# Fitting a helical minibinder to an archaeal CDC48-domain protein

This site poses a mixed chemical problem: exposed hydrophobic side chains lie among charged residues and loops with accessible backbone groups. A binder has to cover the greasy parts while giving the polar ones either a partner or access to water. The target is a CDC48-domain cell division protein from Thermococci, and the binder is a 64-residue design with two helices.

Target sequence: MKLVLKPLFEVELPPEFVDILKTKIKGREIKEGEIIEIDLLGKPLKFEVIYAEPKEFKVKEDTKIELSSGKELILDFEFDKVIKNVILVERNIVILFEDEVLVLSENGHKIYNEKFEGLKEVRGTKNTLVIVYENGKRIRLIHF

Starting binder: SNMTREEMEIDLRLLEGLIRALEKDLRILEARGPGDEERKRYVRDFLRDAQRRYARLKRMYEAQ

Modelled complex:
Amino acid sequence: MKLVLKPLFEVELPPEFVDILKTKIKGREIKEGEIIEIDLLGKPLKFEVIYAEPKEFKVKEDTKIELSSGKELILDFEFDKVIKNVILVERNIVILFEDEVLVLSENGHKIYNEKFEGLKEVRGTKNTLVIVYENGKRIRLIHF
Amino acid sequence: SNMTREEMEIDLRLLEGLIRALEKDLRILEARGPGDEERKRYVRDFLRDAQRRYARLKRMYEAQ
Repeated sequence: MKLVLKPLFEVELPPEFVDILKTKIKGREIKEGEIIEIDLLGKPLKFEVIYAEPKEFKVKEDTKIELSSGKELILDFEFDKVIKNVILVERNIVILFEDEVLVLSENGHKIYNEKFEGLKEVRGTKNTLVIVYENGKRIRLIHF
Repeated sequence: SNMTREEMEIDLRLLEGLIRALEKDLRILEARGPGDEERKRYVRDFLRDAQRRYARLKRMYEAQ
């Protein structure tokens, strides 16, 4: 679960603020696009949820929380597997791992993921993703 | 209010972090010299408000 918050007040918050903020919002149901409030003696600090994956979830201890700088949406994704290749197909981001294919929307949301035996490569046309697997003996076509 | 001691501690830490951030922003703005007076006023007002809330919460915390 990943959450990006934009402060609706103009302050550059220190890195440690995120950990304290998580403690305050743990257990809350959040939804992408909502404004969440942290009450501090009657006047809330307001944050916009500018990205959430899944788009709606309950905040837990293991939720990754980031604060936006306020200029543009920056999404940083960290994976437990080494990325072998990245291609684009019909505005979607296709990420090749050793044994898995992941597809993100242009907004960073998961569309498709699947593990493959003998995964070799991915290729794209304008709107078709081609996955080569079973050591080159099988393909899958995904149309967007 | 019926805030727990733990809740007060968390809120005090949040206010401390906010105050520290506002102080840093104000120092940067003031180091630029004259200009940006609307921004300076915003930061000064926000800082004063945060300091008042911190002092109030600190008194509540110590009275427990």

All structures and outcomes are computed, not measured, and reflect how a structure prediction model rates each variant's interface. Every round makes replacements in the current lead, the best binder so far.

## 1. Gly17Gln + Arg39Ile + Phe46Ile

Binder Gly17, on helix 1, grazes target Pro14. On helix 2, Arg39 makes a salt bridge and a backbone hydrogen bond with target Glu10, while Phe46 covers target Phe9 and Val11.

The variant ranks far lower and has no reliable pose. Polar and aromatic contacts are altered together, so no single replacement can be blamed.

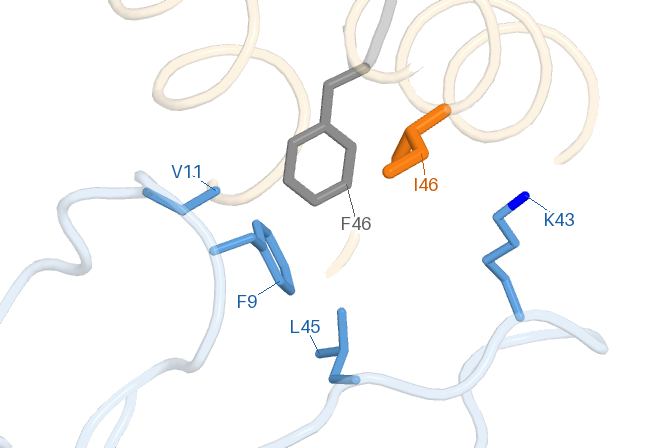
Phe46Ile near target Phe9, Val11, Lys43 and Leu45, with the old side chain gray, the new one orange and target residues blue. Here and below, any dashes link polar atoms that lie close in one sampled model; only those that persist from model to model count as bonds in the text.

## 2. Leu15Phe + Lys58Met

Leu15, on binder helix 1, rests against target Leu40; Lys58, on helix 2, has no consistent partner.

Predicted affinity increases, and this becomes the current lead. Phe15 reaches both Leu40 and Leu41 of the target, and binder Met60 also meets Leu41. Met58 stays unengaged, so wider hydrophobic cover from the ring is the likelier explanation, though neither replacement is tested alone.

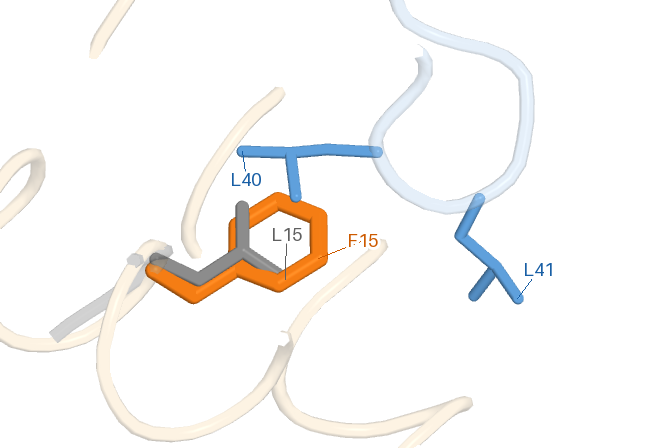
Leu15Phe beside target Leu40 and Leu41.

## 3. Tyr42His

Tyr42, on binder helix 2, lies against target Glu10 and hydrogen-bonds to its backbone.

Histidine comes out far behind in the prediction. It holds no steady contact, and binder Asp25 and Met60 lose contacts too. The smaller ring probably cannot span the gap to this loop.

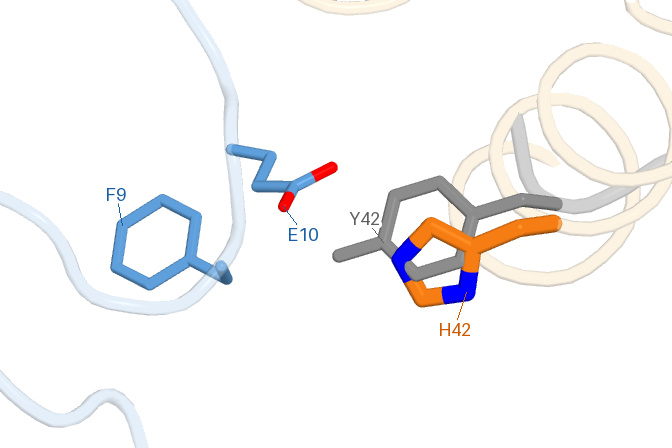
Tyr42His near target Phe9 and Glu10.

## 4. Arg39Met

Binder Arg39 engages target Glu10 through packing, charge and a backbone hydrogen bond.

By the model, the variant is much less likely to bind. Methionine keeps the packing but neither polar interaction, suggesting that the charged guanidinium group is what matters here.

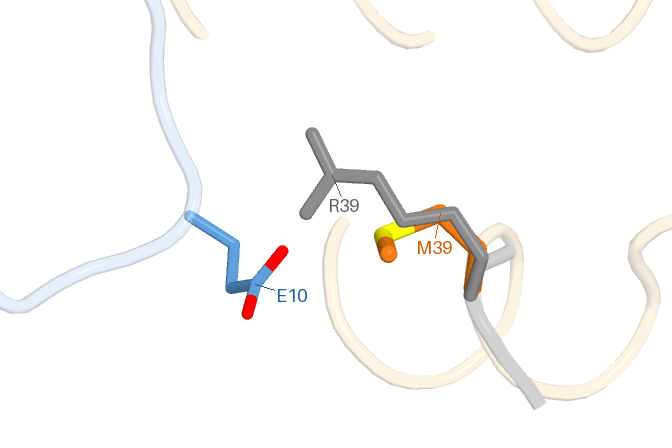
Arg39Met beside target Glu10.

## 5. Gly17Asn + Leu22Arg + Arg39Gln

Binder Gly17 skims target Pro14 and Phe17, Leu22 sits against target Val11, and Arg39 pairs with target Glu10.

Predicted affinity decreases sharply, and the model cannot place the binder confidently. Losing the arginine could suffice, given round 4, and a charge beside Val11 may add to the cost.

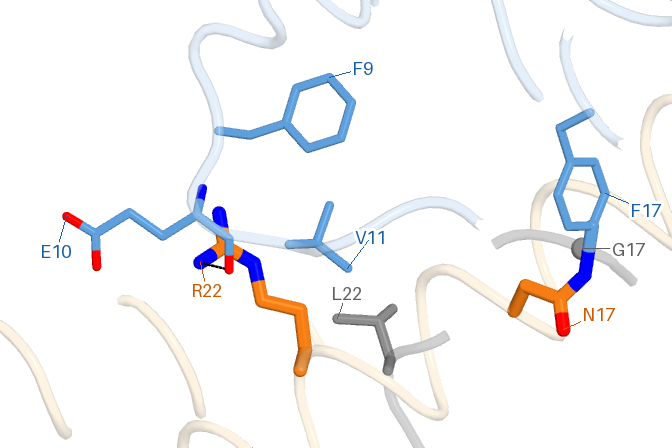
Leu22Arg and Gly17Asn with target Phe9, Glu10, Val11 and Phe17.

## 6. Asp11Gly + Arg13Tyr + Phe15Gln

All three lie on binder helix 1. Asp11 forms a salt bridge with target Lys24, Arg13 leans on target Ile20, and Phe15 covers target Leu40 and Leu41.

This combination ranks far lower, with no dependable pose. The missing charge, reduced hydrophobic cover and a helix loosened by glycine are all plausible causes.

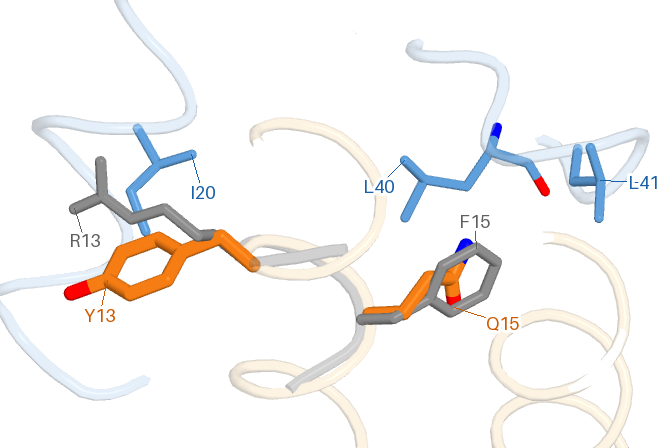
Arg13Tyr and Phe15Gln, laid onto the earlier design's pose, near target Ile20, Leu40 and Leu41.

## 7. Tyr42Ser + Arg53His

Binder Tyr42 contacts target Glu10. Further along helix 2, Arg53 hydrogen-bonds to the backbone of target Leu41 and lies against target Lys43.

The pair falls far behind in the prediction, and the binder shifts. Ser42 keeps the hydrogen bond without the packing, while His53 touches Leu41 without bonding to it. Both side chains may be too short to hold the original arrangement.

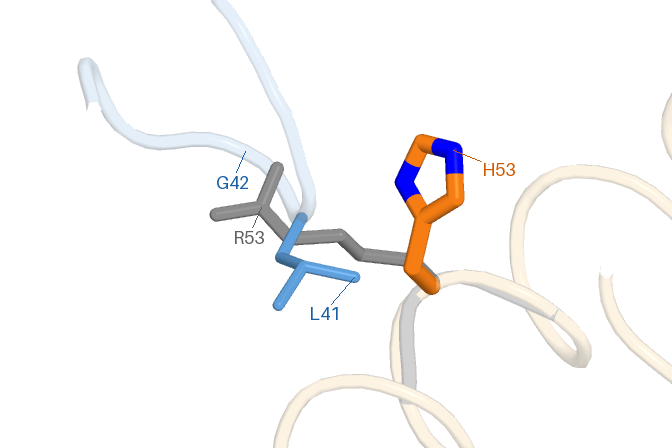
Arg53His near target Leu41 and Gly42, with the old binder laid onto the new pose.

## 8. Leu18Ile + Tyr42Lys

Leu18, midway along binder helix 1, meets target Leu45, and Tyr42 meets target Glu10.

Binding becomes much less likely in the model, and the pose is uncertain. Tyr42 is already known to be sensitive, so the effect of the beta-branched isoleucine cannot be separated out.

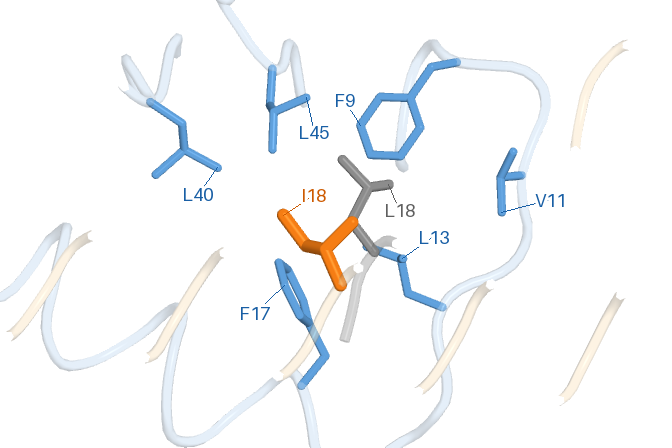
Leu18Ile among target Phe9, Val11, Leu13, Phe17, Leu40 and Leu45.

## 9. Asp25Lys + Phe46Leu

Binder Asp25 hydrogen-bonds to the backbone of target Glu12 despite their like charges. Binder Phe46 touches target Phe9, Val11 and Lys43.

The result ranks far below the current lead, without a trustworthy pose. Any relief of charge repulsion may be outweighed by losing the aspartate's hydrogen bond, the aromatic ring, or both.

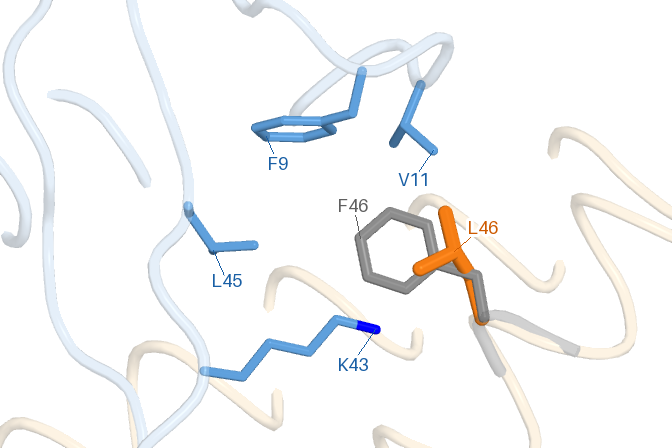
Phe46Leu facing target Phe9, Val11, Lys43 and Leu45.

## 10. Asp11Glu

Binder Asp11 pairs with target Lys24 and tucks against target Leu40.

Predicted affinity drops steeply, and no convincing pose emerges. The charge is unchanged, so the extra methylene presumably spoils a close geometric fit.

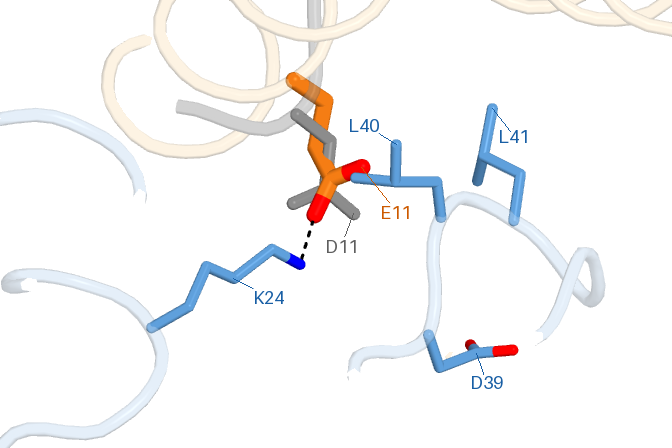
Asp11Glu near target Lys24, Asp39, Leu40 and Leu41.

## 11. Gly17Leu

Lacking a side chain, binder Gly17 only brushes target Pro14 and Phe17.

Leucine comes out ahead in the prediction and is carried forward. It nestles against target Pro14, Glu16 and Phe17, probably filling vacant space and steadying the helix. The gain comes even though binder Asp25 and Tyr42 lose their hydrogen bonds to the target backbone.

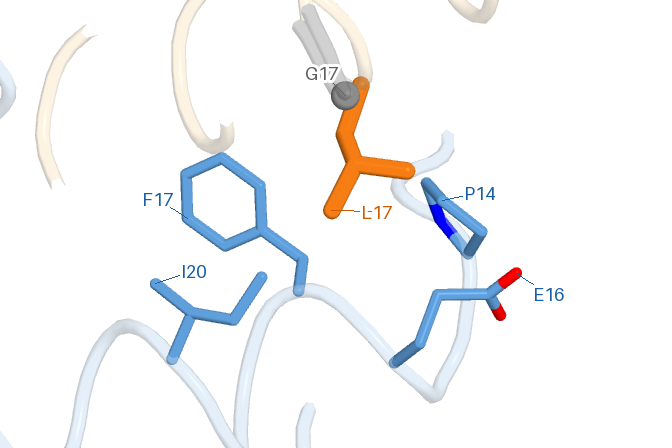
Gly17Leu with target Pro14, Glu16, Phe17 and Ile20.

## 12. Arg56Lys

Arg56, late in binder helix 2, touches target Leu41 and hydrogen-bonds to its backbone.

The ranking is essentially unchanged, so the current lead keeps arginine. Lysine retains the packing but not the bond, while binder Tyr42 regains its bond to target Glu10. The two changes may offset each other.

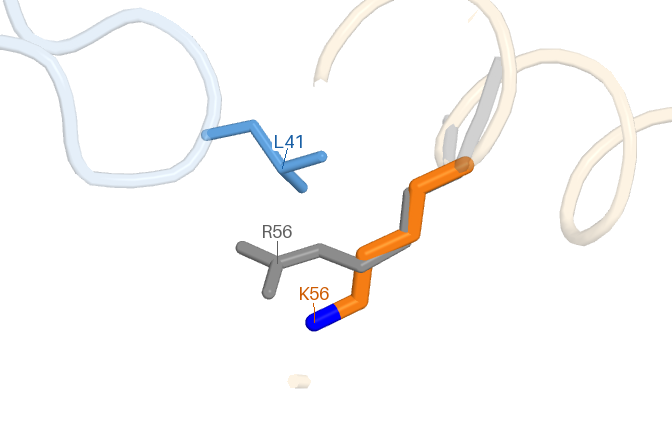
Arg56Lys beside target Leu41.

## 13. Met3Phe + Arg13Leu

Met3, in the binder's opening loop, hardly reaches target Leu41; binder Arg13 rests on target Ile20.

Predicted affinity stays about level, and neither replacement is kept. Phe3 remains peripheral and Leu13 still meets Ile20, suggesting that position 13 mainly supplies aliphatic surface. Contacts regained elsewhere bring no clear benefit.

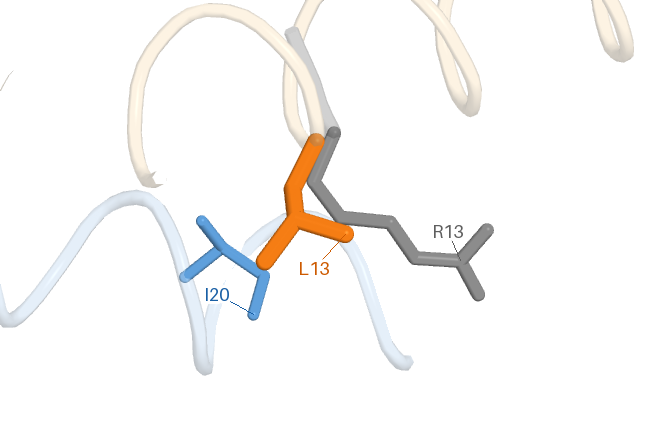
Arg13Leu against target Ile20.

## 14. Ile10Val + Ala21Lys + Met60Phe

Binder Ile10, Ala21 and Met60 touch target Lys24, Leu13 and Leu41, respectively.

The model ranks this variant much lower. Lys21 gains packing and a backbone hydrogen bond with target Glu12, but Val10 makes only glancing contact, Phe60 disengages, and binder Leu17 leaves target Pro14. The lost packing probably outweighs the new bond.

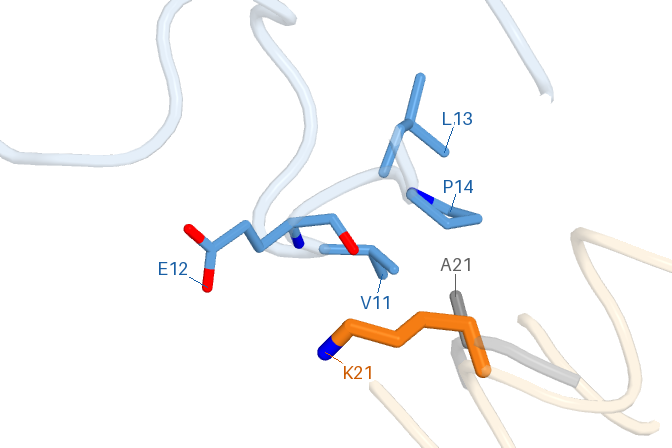
Ala21Lys alongside target Val11, Glu12, Leu13 and Pro14.

## 15. Phe15Leu + Arg20Lys + Ala21Gly

On binder helix 1, Phe15 covers target Leu40 and Leu41, Arg20 has no lasting contact, and Ala21 touches target Leu13.

By the model, this variant is more likely to bind, and it becomes the current lead. Lys20 meets target Pro14, binder Leu14 reaches target Leu21, and binder Asp25 recovers its hydrogen bond, although Leu15 gives up Leu41. Glycine may let the helix settle closer, but the replacements are not separated. Phenylalanine at 15 is evidently dispensable in this setting.

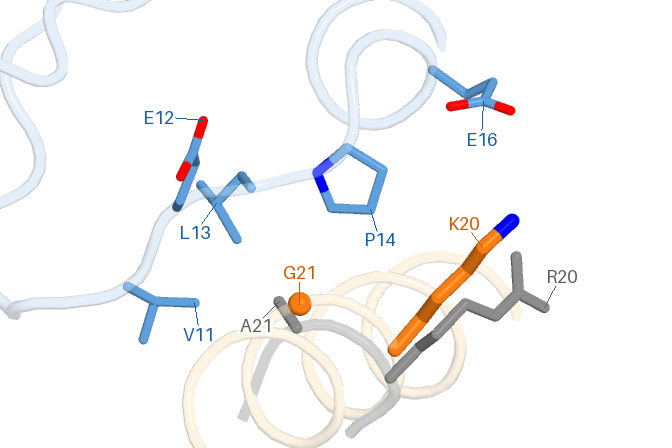
Ala21Gly and Arg20Lys near target Val11, Glu12, Leu13, Pro14 and Glu16.

## 16. Leu22Phe + Arg39Leu

Binder Leu22 contacts target Val11, and binder Arg39 holds target Glu10.

The prediction puts the pair far behind, with its placement unresolved. Leucine cannot make arginine's polar interactions, echoing round 4; whether Phe22 also crowds the interface is unclear.

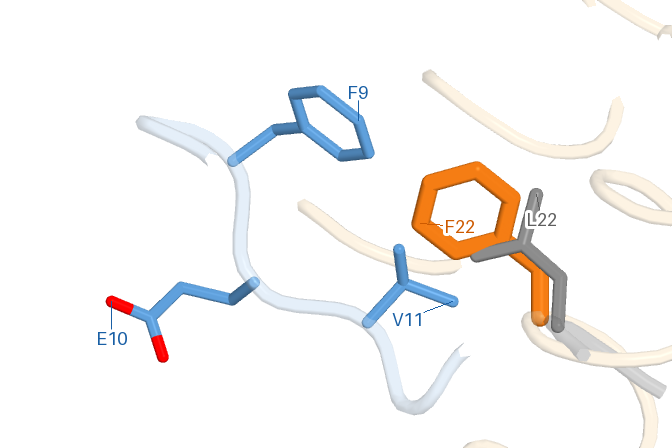
Leu22Phe near target Phe9, Glu10 and Val11.

## 17. Leu15Arg + Arg56Ala + Met60Thr

Binder Leu15 lies on target Leu40, while binder Arg56 and Met60 both contact target Leu41.

Modelled affinity decreases greatly. Arg15 touches both leucines, but Ala56 and Thr60 lose steady contact. Trading helix 2 packing for a charge beside this hydrophobic loop is a likely cause.

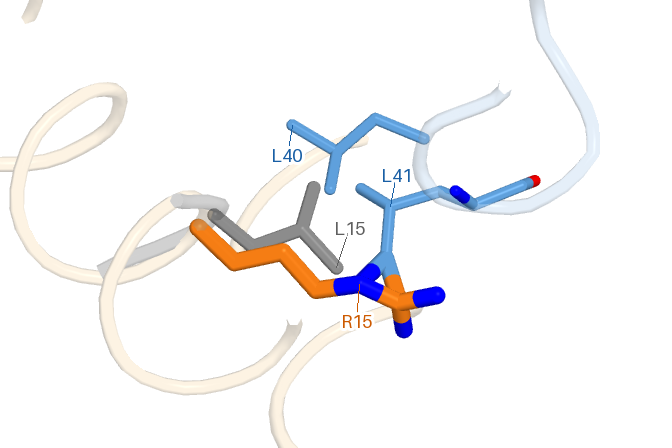
Leu15Arg beside target Leu40 and Leu41.

## 18. Gly21Leu + Phe46Asp

Binder Gly21 lightly touches target Val11, Glu12 and Pro14, and binder Phe46 covers target Phe9, Val11 and Leu45.

The variant ranks far lower and finds no confident placement. Leucine may crowd the loop, and aspartate would put a charge against a hydrophobic patch; either could be responsible.

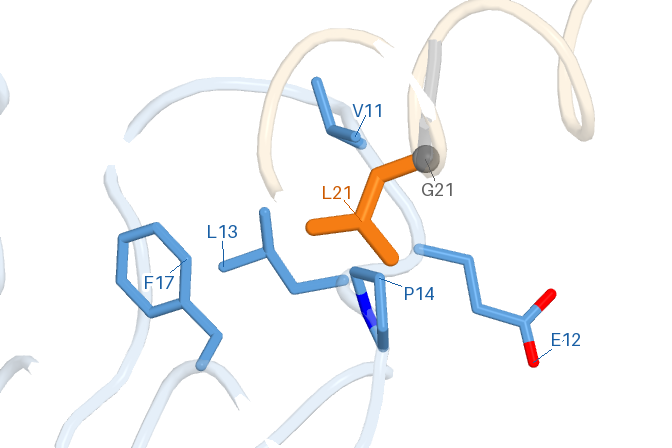
Gly21Leu, laid onto the earlier design's pose, near target Val11, Glu12, Leu13, Pro14 and Phe17.

## What this target wants from a binder

The best design comes from round 15 and ranks far above the start, with a confidently predicted interface. It carries Gly17Leu + Arg20Lys + Ala21Gly + Lys58Met, position 15 having returned to leucine.

Final binder: SNMTREEMEIDLRLLELLIKGLEKDLRILEARGPGDEERKRYVRDFLRDAQRRYARLMRMYEAQ

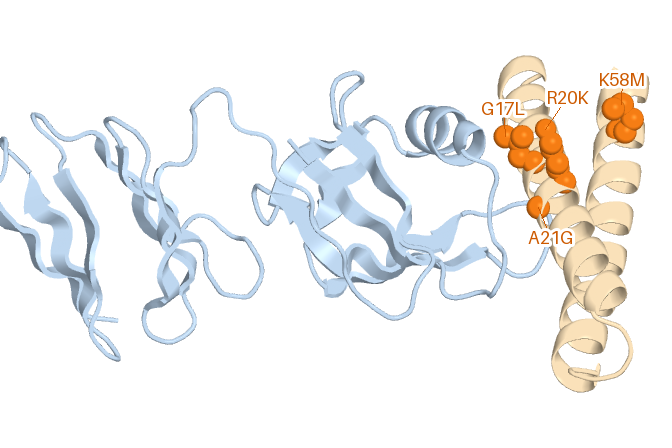
The final complex, with the target pale blue, the binder pale orange and side chains that differ from the start as orange spheres.

The predictions favor a hydrophobic face on helix 1, where binder leucines 14, 15, 17, 18 and 22 cover the target surface around Val11, Pro14, Phe17 and Leu40. Gly17Leu is the only improvement isolated on its own. On helix 2, they favor aromatic Phe46 over target Phe9, Val11 and Leu45, and long side chains at 53, 56, 57 and 60 around the target's Leu41 loop, though that evidence comes mostly from contacts and combined replacements.

The polar preferences are narrow: short, acidic Asp11 opposite target Lys24, and basic Arg39 and aromatic Tyr42 at target Glu10. Binder position 13 tolerates leucine, and 56 tolerates lysine. The predictions argue against lengthening Asp11, neutralizing Arg39 or shrinking Tyr42 and, less certainly, against bulk at binder position 21 or charge at 15, 22 and 46.